Target, an Ig-like domain-containing protein from Salmonidae: MAESRDHDEFKLTPQNKVETYVDHEVTLPCHLSPEISAVAMTIRWFKKTQCIYLYKRGQVTEVRGYKGRLSLITQELERGNVSLKLERFRMSDRGVYICQVIHGKQLREVAVGLNGK

Starting antibody Fv: VH: QVQLQESGPGLVKPSETLSLTCTVSGGSVSSAILSWIRQPPGKGLEWIGYIFFPVNTNYNPSLKSRVTISVDTAKNQFSLNLNSVTAADTAVYYCAREGLIPRSEGVYIITMDVWGQGTPVTVSS VL: DIVMTQSPLSLPVTPGEPASMSCRSSQSLLDSNGDNYLDWYLQKPGQSPQLLIYLASNRLSGVSDRFSGSGSGTNFTLKISRVEAEDVGVYYCMQDLRLPITFGPGTKVDIK

Modelled complex:
Amino acid sequence: MAESRDHDEFKLTPQNKVETYVDHEVTLPCHLSPEISAVAMTIRWFKKTQCIYLYKRGQVTEVRGYKGRLSLITQELERGNVSLKLERFRMSDRGVYICQVIHGKQLREVAVGLNGK
Amino acid sequence: QVQLQESGPGLVKPSETLSLTCTVSGGSVSSAILSWIRQPPGKGLEWIGYIFFPVNTNYNPSLKSRVTISVDTAKNQFSLNLNSVTAADTAVYYCAREGLIPRSEGVYIITMDVWGQGTPVTVSS
Amino acid sequence: DIVMTQSPLSLPVTPGEPASMSCRSSQSLLDSNGDNYLDWYLQKPGQSPQLLIYLASNRLSGVSDRFSGSGSGTNFTLKISRVEAEDVGVYYCMQDLRLPITFGPGTKVDIK
């Protein structure tokens, strides 16, 4: 649960498009600003309206079809980096992804576009 | 508008499993936090648990060993199973949706803003 | 578990007059963002609960401005500036800062 300190306001950094090549690894960026720890937060990633990755309290749930290809950078959560790594990019992975961070009763989200070269 | 409707048997025998379903219309079970709450006759409200789609669940510790909440995206429904019921489980059972109230651009408040009508369940031999 | 208490448990009212009720929590409901995780619900006779106030003081859209919430930390108040017959029912406070989510025992508002 959230701590009782009054000053933990944050935003998600507005996001850009990223491009990559088939079979390469790509990072879908999502960062808290200022850099505060996201370890105790809930993080969901969506492609369109489908949740593809869930992190909560150190536990991860991946969606079938992406299994083994999605991960957070666990060490970076302490610094508010909740970016999603996608391994072995396929052209079917193209589209708009949503990074959603839940802390207490508040939910924040930003979009990231992913395209192939 | 989002609407929720509970369904299931009104009478369940002791030691059996209570199974209830909540049908969501005007919204998606995959986009919301979905809760079950109960109210024994003439008494207050007790939170049973909720689910964050797809499988992230949290249950009241007082019920955790007996309760399962699940989602059926094809039917746009979510369900409650409560095992090994006793007379103490007699109550009106409500489903509820935790919706998103905009606070600012890209920021929302999560709160239980939509409730079903409730379905009475009696546990009796 | 955070224990919620409410007073009075029974509140007879006269239409047209103000009414006030209290909710207390066994732990602070104030989070690091400065929000109090305290919601107020009204359950009218024969109906399901309906949300009135969220985060201690914010009226849900469509709720009469006769209702106001205030308080912080462990002590919260719901006021009705001018009671109407349709306000009859049981008022519950609820916290969702920590799991399990817990409700107060309710304040039953009824016409004298």

Residues are numbered sequentially along each chain. The prefixes H: and L: mark the binder's heavy and light chains, and target residues have none. All structures were modeled, and all binding outcomes were predicted from them rather than measured.

The site centered on target residues Ile102 to Glu109. CDR-H3 ran alongside this stretch, with H:Gly106, H:Tyr108 and H:Ile110 making backbone hydrogen bonds to Glu109, Leu107 and Lys105, respectively. The light chain surrounded Lys105, which formed salt bridges with L:Asp39 and L:Asp96, while CDR-H2 covered a patch including Cys51, Leu54 and Thr61. Each design was built from and compared with the best so far, termed the parent.

With H:Y108R in place, the binder was predicted to underperform the parent by a wide margin. H:Tyr108 had lain against Leu107 and Glu109, whereas the arginine variant could not be placed reliably on the target. Although Glu109 offered a complementary charge, a flexible cation was probably a poor replacement for the flat aromatic ring.

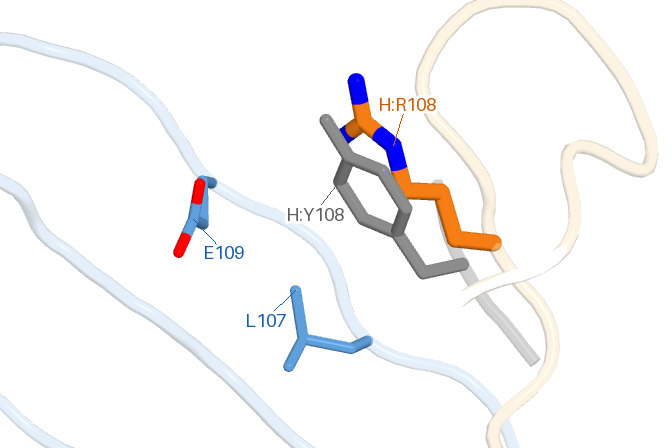
H:Y108R beside Leu107 and Glu109, with the old side chain in gray, the new one in orange and target residues in blue. Each close-up shows one of several predicted models, with close polar atoms joined by dashes; only those that persist from model to model count as bonds in the text.

H:S31D, in CDR-H1, was computed to bind more loosely than the parent. H:Ser31 had only grazed Arg44, and with aspartate the model gave no dependable binding orientation. An acid near arginine might have seemed favorable, and so marginal a contact did not explain the decline.

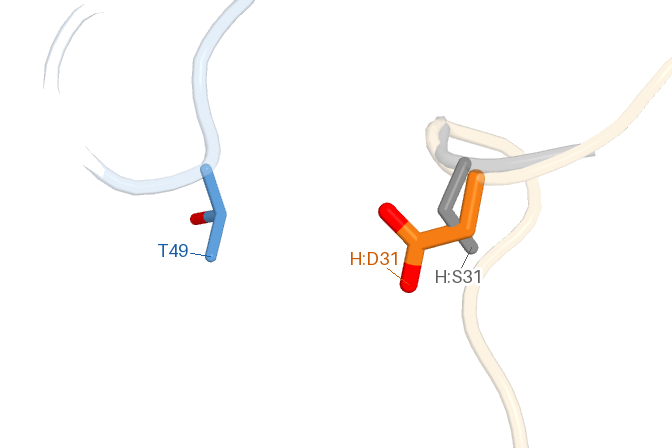
H:S31D near Thr49, with the variant superimposed on the parent's pose.

In the presence of L:L99E, predicted binding was enhanced, and this design became the parent. Both leucine and glutamate at this CDR-L3 position only brushed Arg57. No salt bridge appeared, but longer-range attraction between the new carboxylate and the arginine may have contributed.

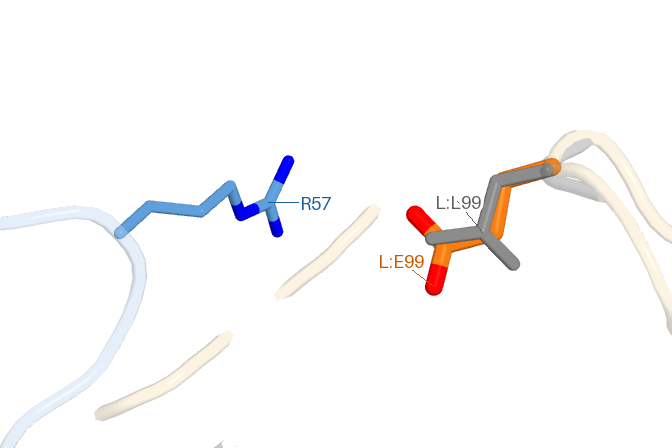
L:L99E beside Arg57 of the target.

The L:Y37F variant was expected to bind about as well as the parent and was not retained. In CDR-L1, L:Tyr37 had rested against Gly104 and Lys105 and hydrogen-bonded to the Lys105 backbone. Phenylalanine, lacking the hydroxyl, lost that bond and contacted Arg5 and Lys105. The bond from H:Arg103 to Gln106 also disappeared, suggesting that neither was essential.

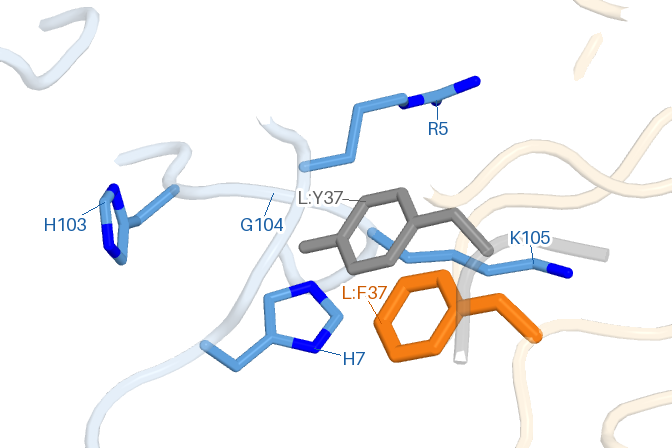
L:Y37F among Arg5, His7, His103, Gly104 and Lys105.

Carrying H:I33A, the binder was predicted to bind better than the parent, and the substitution was kept alongside L:L99E. Neither residue at this CDR-H1 position made persistent contact with the target. Elsewhere, H:Arg103 lost its hydrogen bond to Gln106 and approached the like-charged Arg5, changes that did not account for the gain. The smaller side chain may have acted indirectly by letting neighboring loops settle differently.

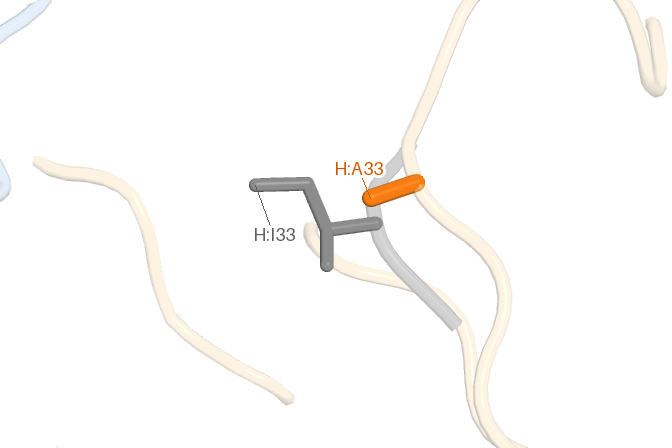
H:I33A, with no target residue near enough to be shown.

When L:Y37F was introduced into this new parent, the computed binding strength was no different, and tyrosine stayed. The ring remained against Gly104 and Lys105, although the hydrogen bond to the Lys105 backbone and the L:Asp39 salt bridge were lost. The hydroxyl thus appeared dispensable in both backgrounds.

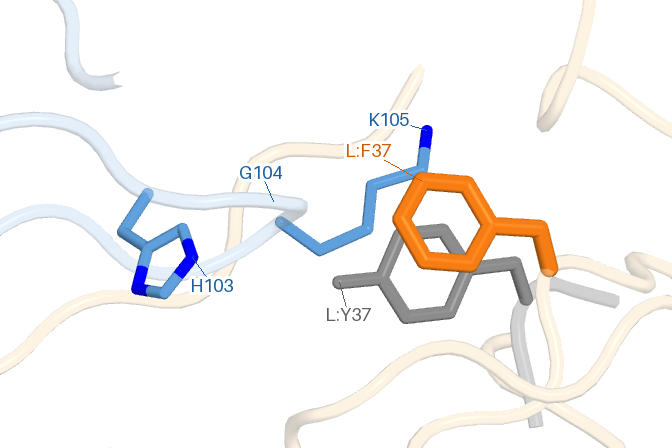
L:Y37F beside His103, Gly104 and Lys105.

With H:Y108E in place, predicted binding fell far below the parent's. No well-defined complex emerged to preserve the tyrosine's contacts with Leu107 and Glu109. Repulsion from Glu109 was possible, but the similar result with arginine pointed to loss of the ring as the shared cause.

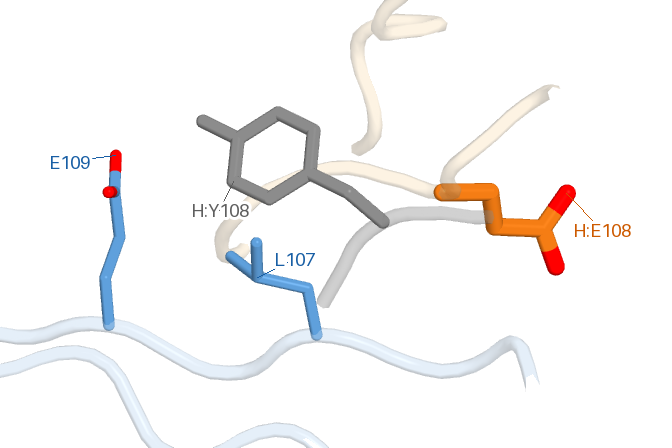
H:Y108E near Leu107 and Glu109, with the variant superimposed on the parent's pose.

H:R103K was indistinguishable from the parent in predicted affinity and was not adopted. This CDR-H3 arginine had sat near Arg5, whereas lysine formed a salt bridge with Glu9. In addition, H:Phe52 gained contact with Thr42, and H:Ile110 gained a backbone hydrogen bond to Lys105. These additions brought no evident benefit, perhaps partly because the cost of desolvating charges can offset a salt bridge.

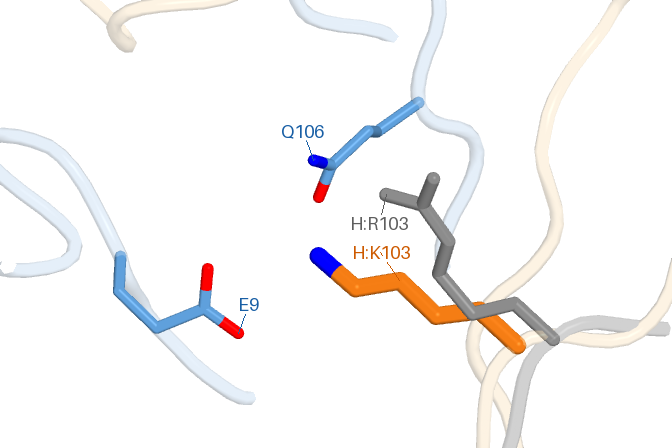
H:R103K with Glu9 and Gln106 of the target.

In the presence of H:L100F, modeled binding was diminished. Leucine and phenylalanine at this CDR-H3 position both met Leu107, but other contacts shifted. H:Asn56 exchanged packing against Leu54 for a hydrogen bond to Lys56, the H:Ser30 backbone bonded to Arg44, and H:Arg103 moved away from Arg5. The larger, rigid ring may have disturbed the surrounding fit despite remaining hydrophobic.

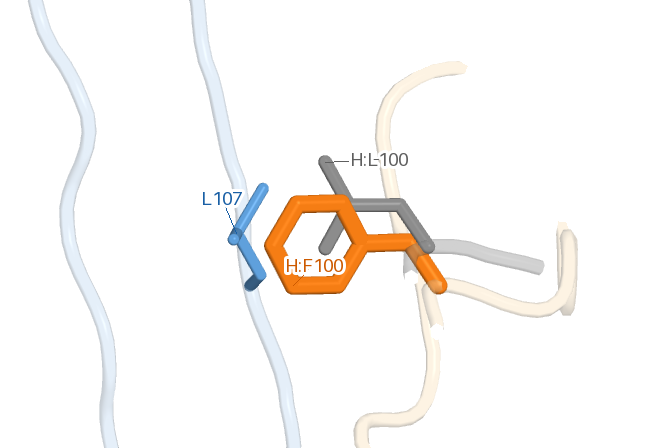
H:L100F beside Leu107 of the target.

The H:S31D/L:D35E/L:L55Y variant was predicted to bind far worse than the parent. H:Ser31 had made a backbone hydrogen bond to Arg44 in this parent, whereas aspartate only skimmed Arg44, Phe46 and Thr49. Lengthening L:Asp35 to glutamate removed its hydrogen bond to Gln106, while tyrosine replacing L:Leu55 in CDR-L2 maintained contact with Lys105. H:S31D had been unfavorable alone in the starting background, but the individual contributions here could not be separated.

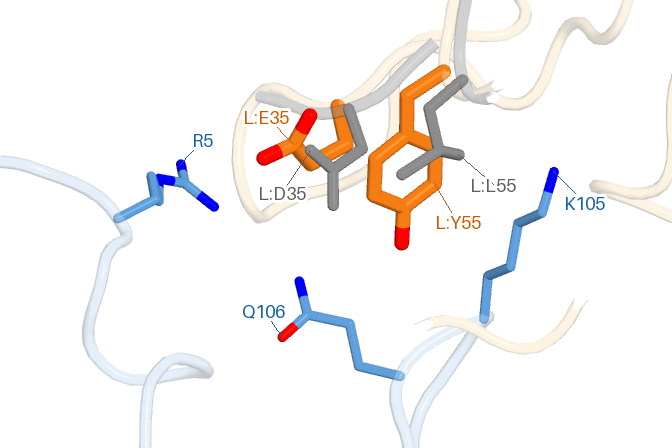
L:L55Y and L:D35E with Arg5, Lys105 and Gln106.

Carrying H:S30I/H:I110D/L:Y37D, the binder was computed to bind much more weakly than the parent, and its placement became uncertain. H:Ser30 had been peripheral, but H:Ile110 had nestled against Ile102, Lys105 and Leu107, and L:Tyr37 had covered Gly104 and Lys105. Short, charged aspartates plausibly removed nonpolar packing that attraction to Lys105 could not replace, although none of these substitutions was tested alone.

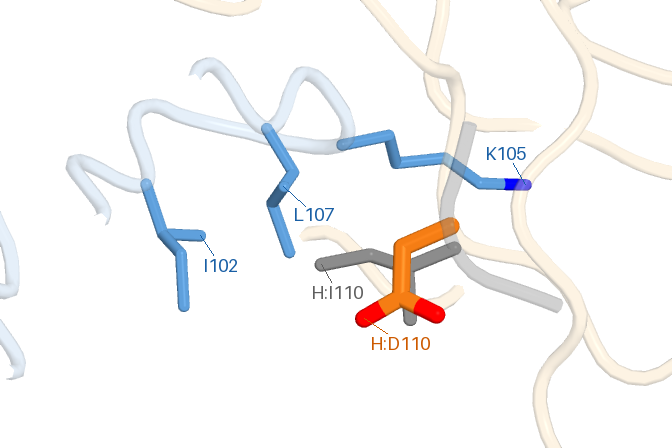
H:I110D among Ile102, Lys105 and Leu107.

When H:S31T/H:Y108R/H:I109F was introduced, the predicted complex was far weaker than the parent's and had no reliable geometry. In the parent, H:Ser31 had bonded to Arg44, H:Tyr108 had covered Leu107 and Glu109, and H:Ile109 had contacted Lys105 and Gln106. Given its earlier effect, H:Y108R may have been sufficient for the loss, leaving the other substitutions unresolved.

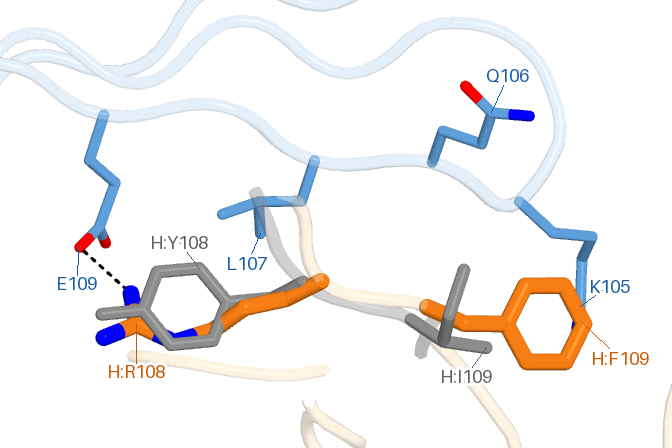
H:Y108R and H:I109F alongside Lys105, Gln106, Leu107 and Glu109.

With H:A32G/H:P54N/H:R103K in place, the binder was predicted to outperform the parent and replaced it. Neither H:Ala32 nor its glycine replacement consistently touched the target. H:Pro54 had rested on Thr61, whereas asparagine had no stable partner. H:Lys103 only grazed Gln106 and lacked the arginine's close approach to Arg5. Because H:R103K alone had been neutral, the gain probably involved the other substitutions or their combination. Introducing glycine and removing proline may have relaxed CDR-H1 and CDR-H2, but the contacts did not establish a cause.

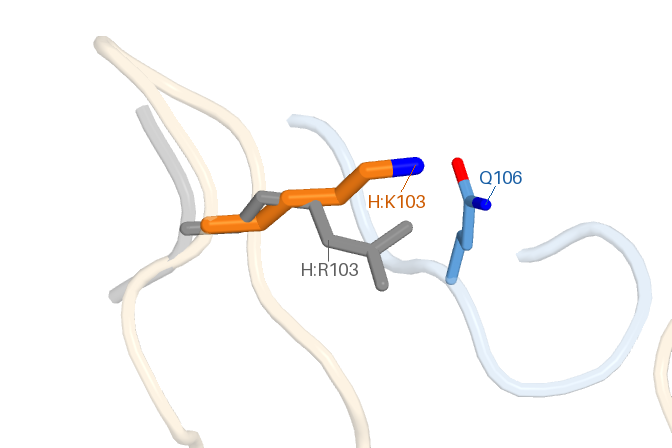
H:R103K beside Gln106 of the target.

H:V55S was comparable to the new parent in computed affinity and was not carried forward. The CDR-H2 valine had packed against Thr61, which serine scarcely reached. This small hydrophobic contact therefore seemed to contribute little.

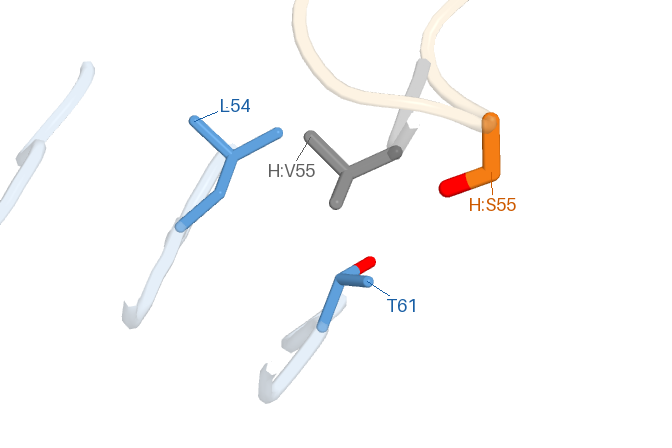
H:V55S near Leu54 and Thr61.

In the presence of H:Y108S, predicted binding was greatly diminished relative to the parent. Serine preserved the backbone hydrogen bond with Leu107 but lost the side-chain packing against Leu107 and Glu109. Positive, negative and small neutral replacements had all fared poorly, suggesting that backbone pairing was insufficient without the tyrosine's broad contact surface.

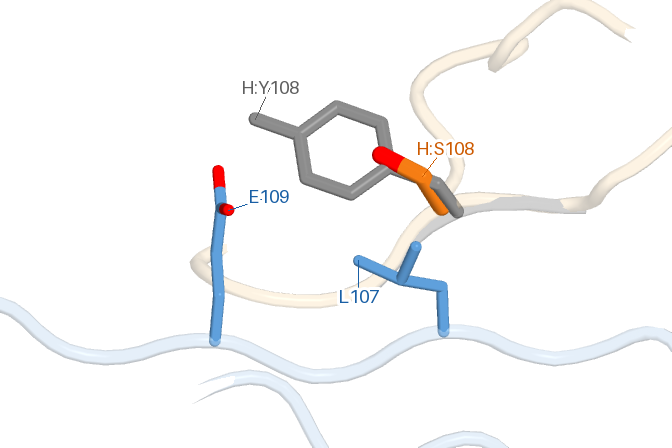
H:Y108S beside Leu107 and Glu109.

The best design overall carried H:A32G/H:I33A/H:P54N/H:R103K/L:L99E. It had a confidently modeled interface and was predicted to bind far better than the starting Fv.

Final sequence: VH: QVQLQESGPGLVKPSETLSLTCTVSGGSVSSGALSWIRQPPGKGLEWIGYIFFNVNTNYNPSLKSRVTISVDTAKNQFSLNLNSVTAADTAVYYCAREGLIPKSEGVYIITMDVWGQGTPVTVSS VL: DIVMTQSPLSLPVTPGEPASMSCRSSQSLLDSNGDNYLDWYLQKPGQSPQLLIYLASNRLSGVSDRFSGSGSGTNFTLKISRVEAEDVGVYYCMQDLREPITFGPGTKVDIK

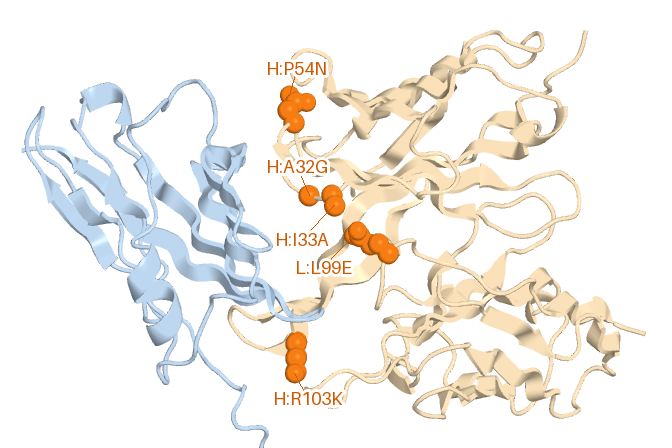
The whole final complex, with the target in pale blue, the binder in pale orange and side chains that differ from the start as orange spheres.

Taken together, the predictions favored a CDR-H3 that paired its backbone with Lys105, Leu107 and Glu109 and covered that stretch with nonpolar surface. The clearest preference was for tyrosine at H:108. Leucine was preferred to phenylalanine at H:100, and isoleucine appeared to suit H:110, although that evidence came from a combined design. Around Lys105, the best model retained the carboxylates of L:Asp39 and L:Asp96, the aliphatic L:Leu55 and an aromatic ring at L:37, where tyrosine and phenylalanine had served equally. It also placed H:Phe52 against Arg44, Phe46, Cys51 and Leu54, H:Phe53 against Cys51 and Val63, and H:Glu98 in a salt bridge with Arg44, though these binder positions were never varied.

The predicted gains arose outside this core, from glutamate at L:99 near Arg57, alanine at H:33 and the H:A32G/H:P54N/H:R103K combination. The predictions thus favored adjusting the periphery while preserving central packing, and avoiding charged or small residues at H:108, added bulk at H:100, aspartate at H:31 and, less certainly, acids in place of H:Ile110 or L:Tyr37.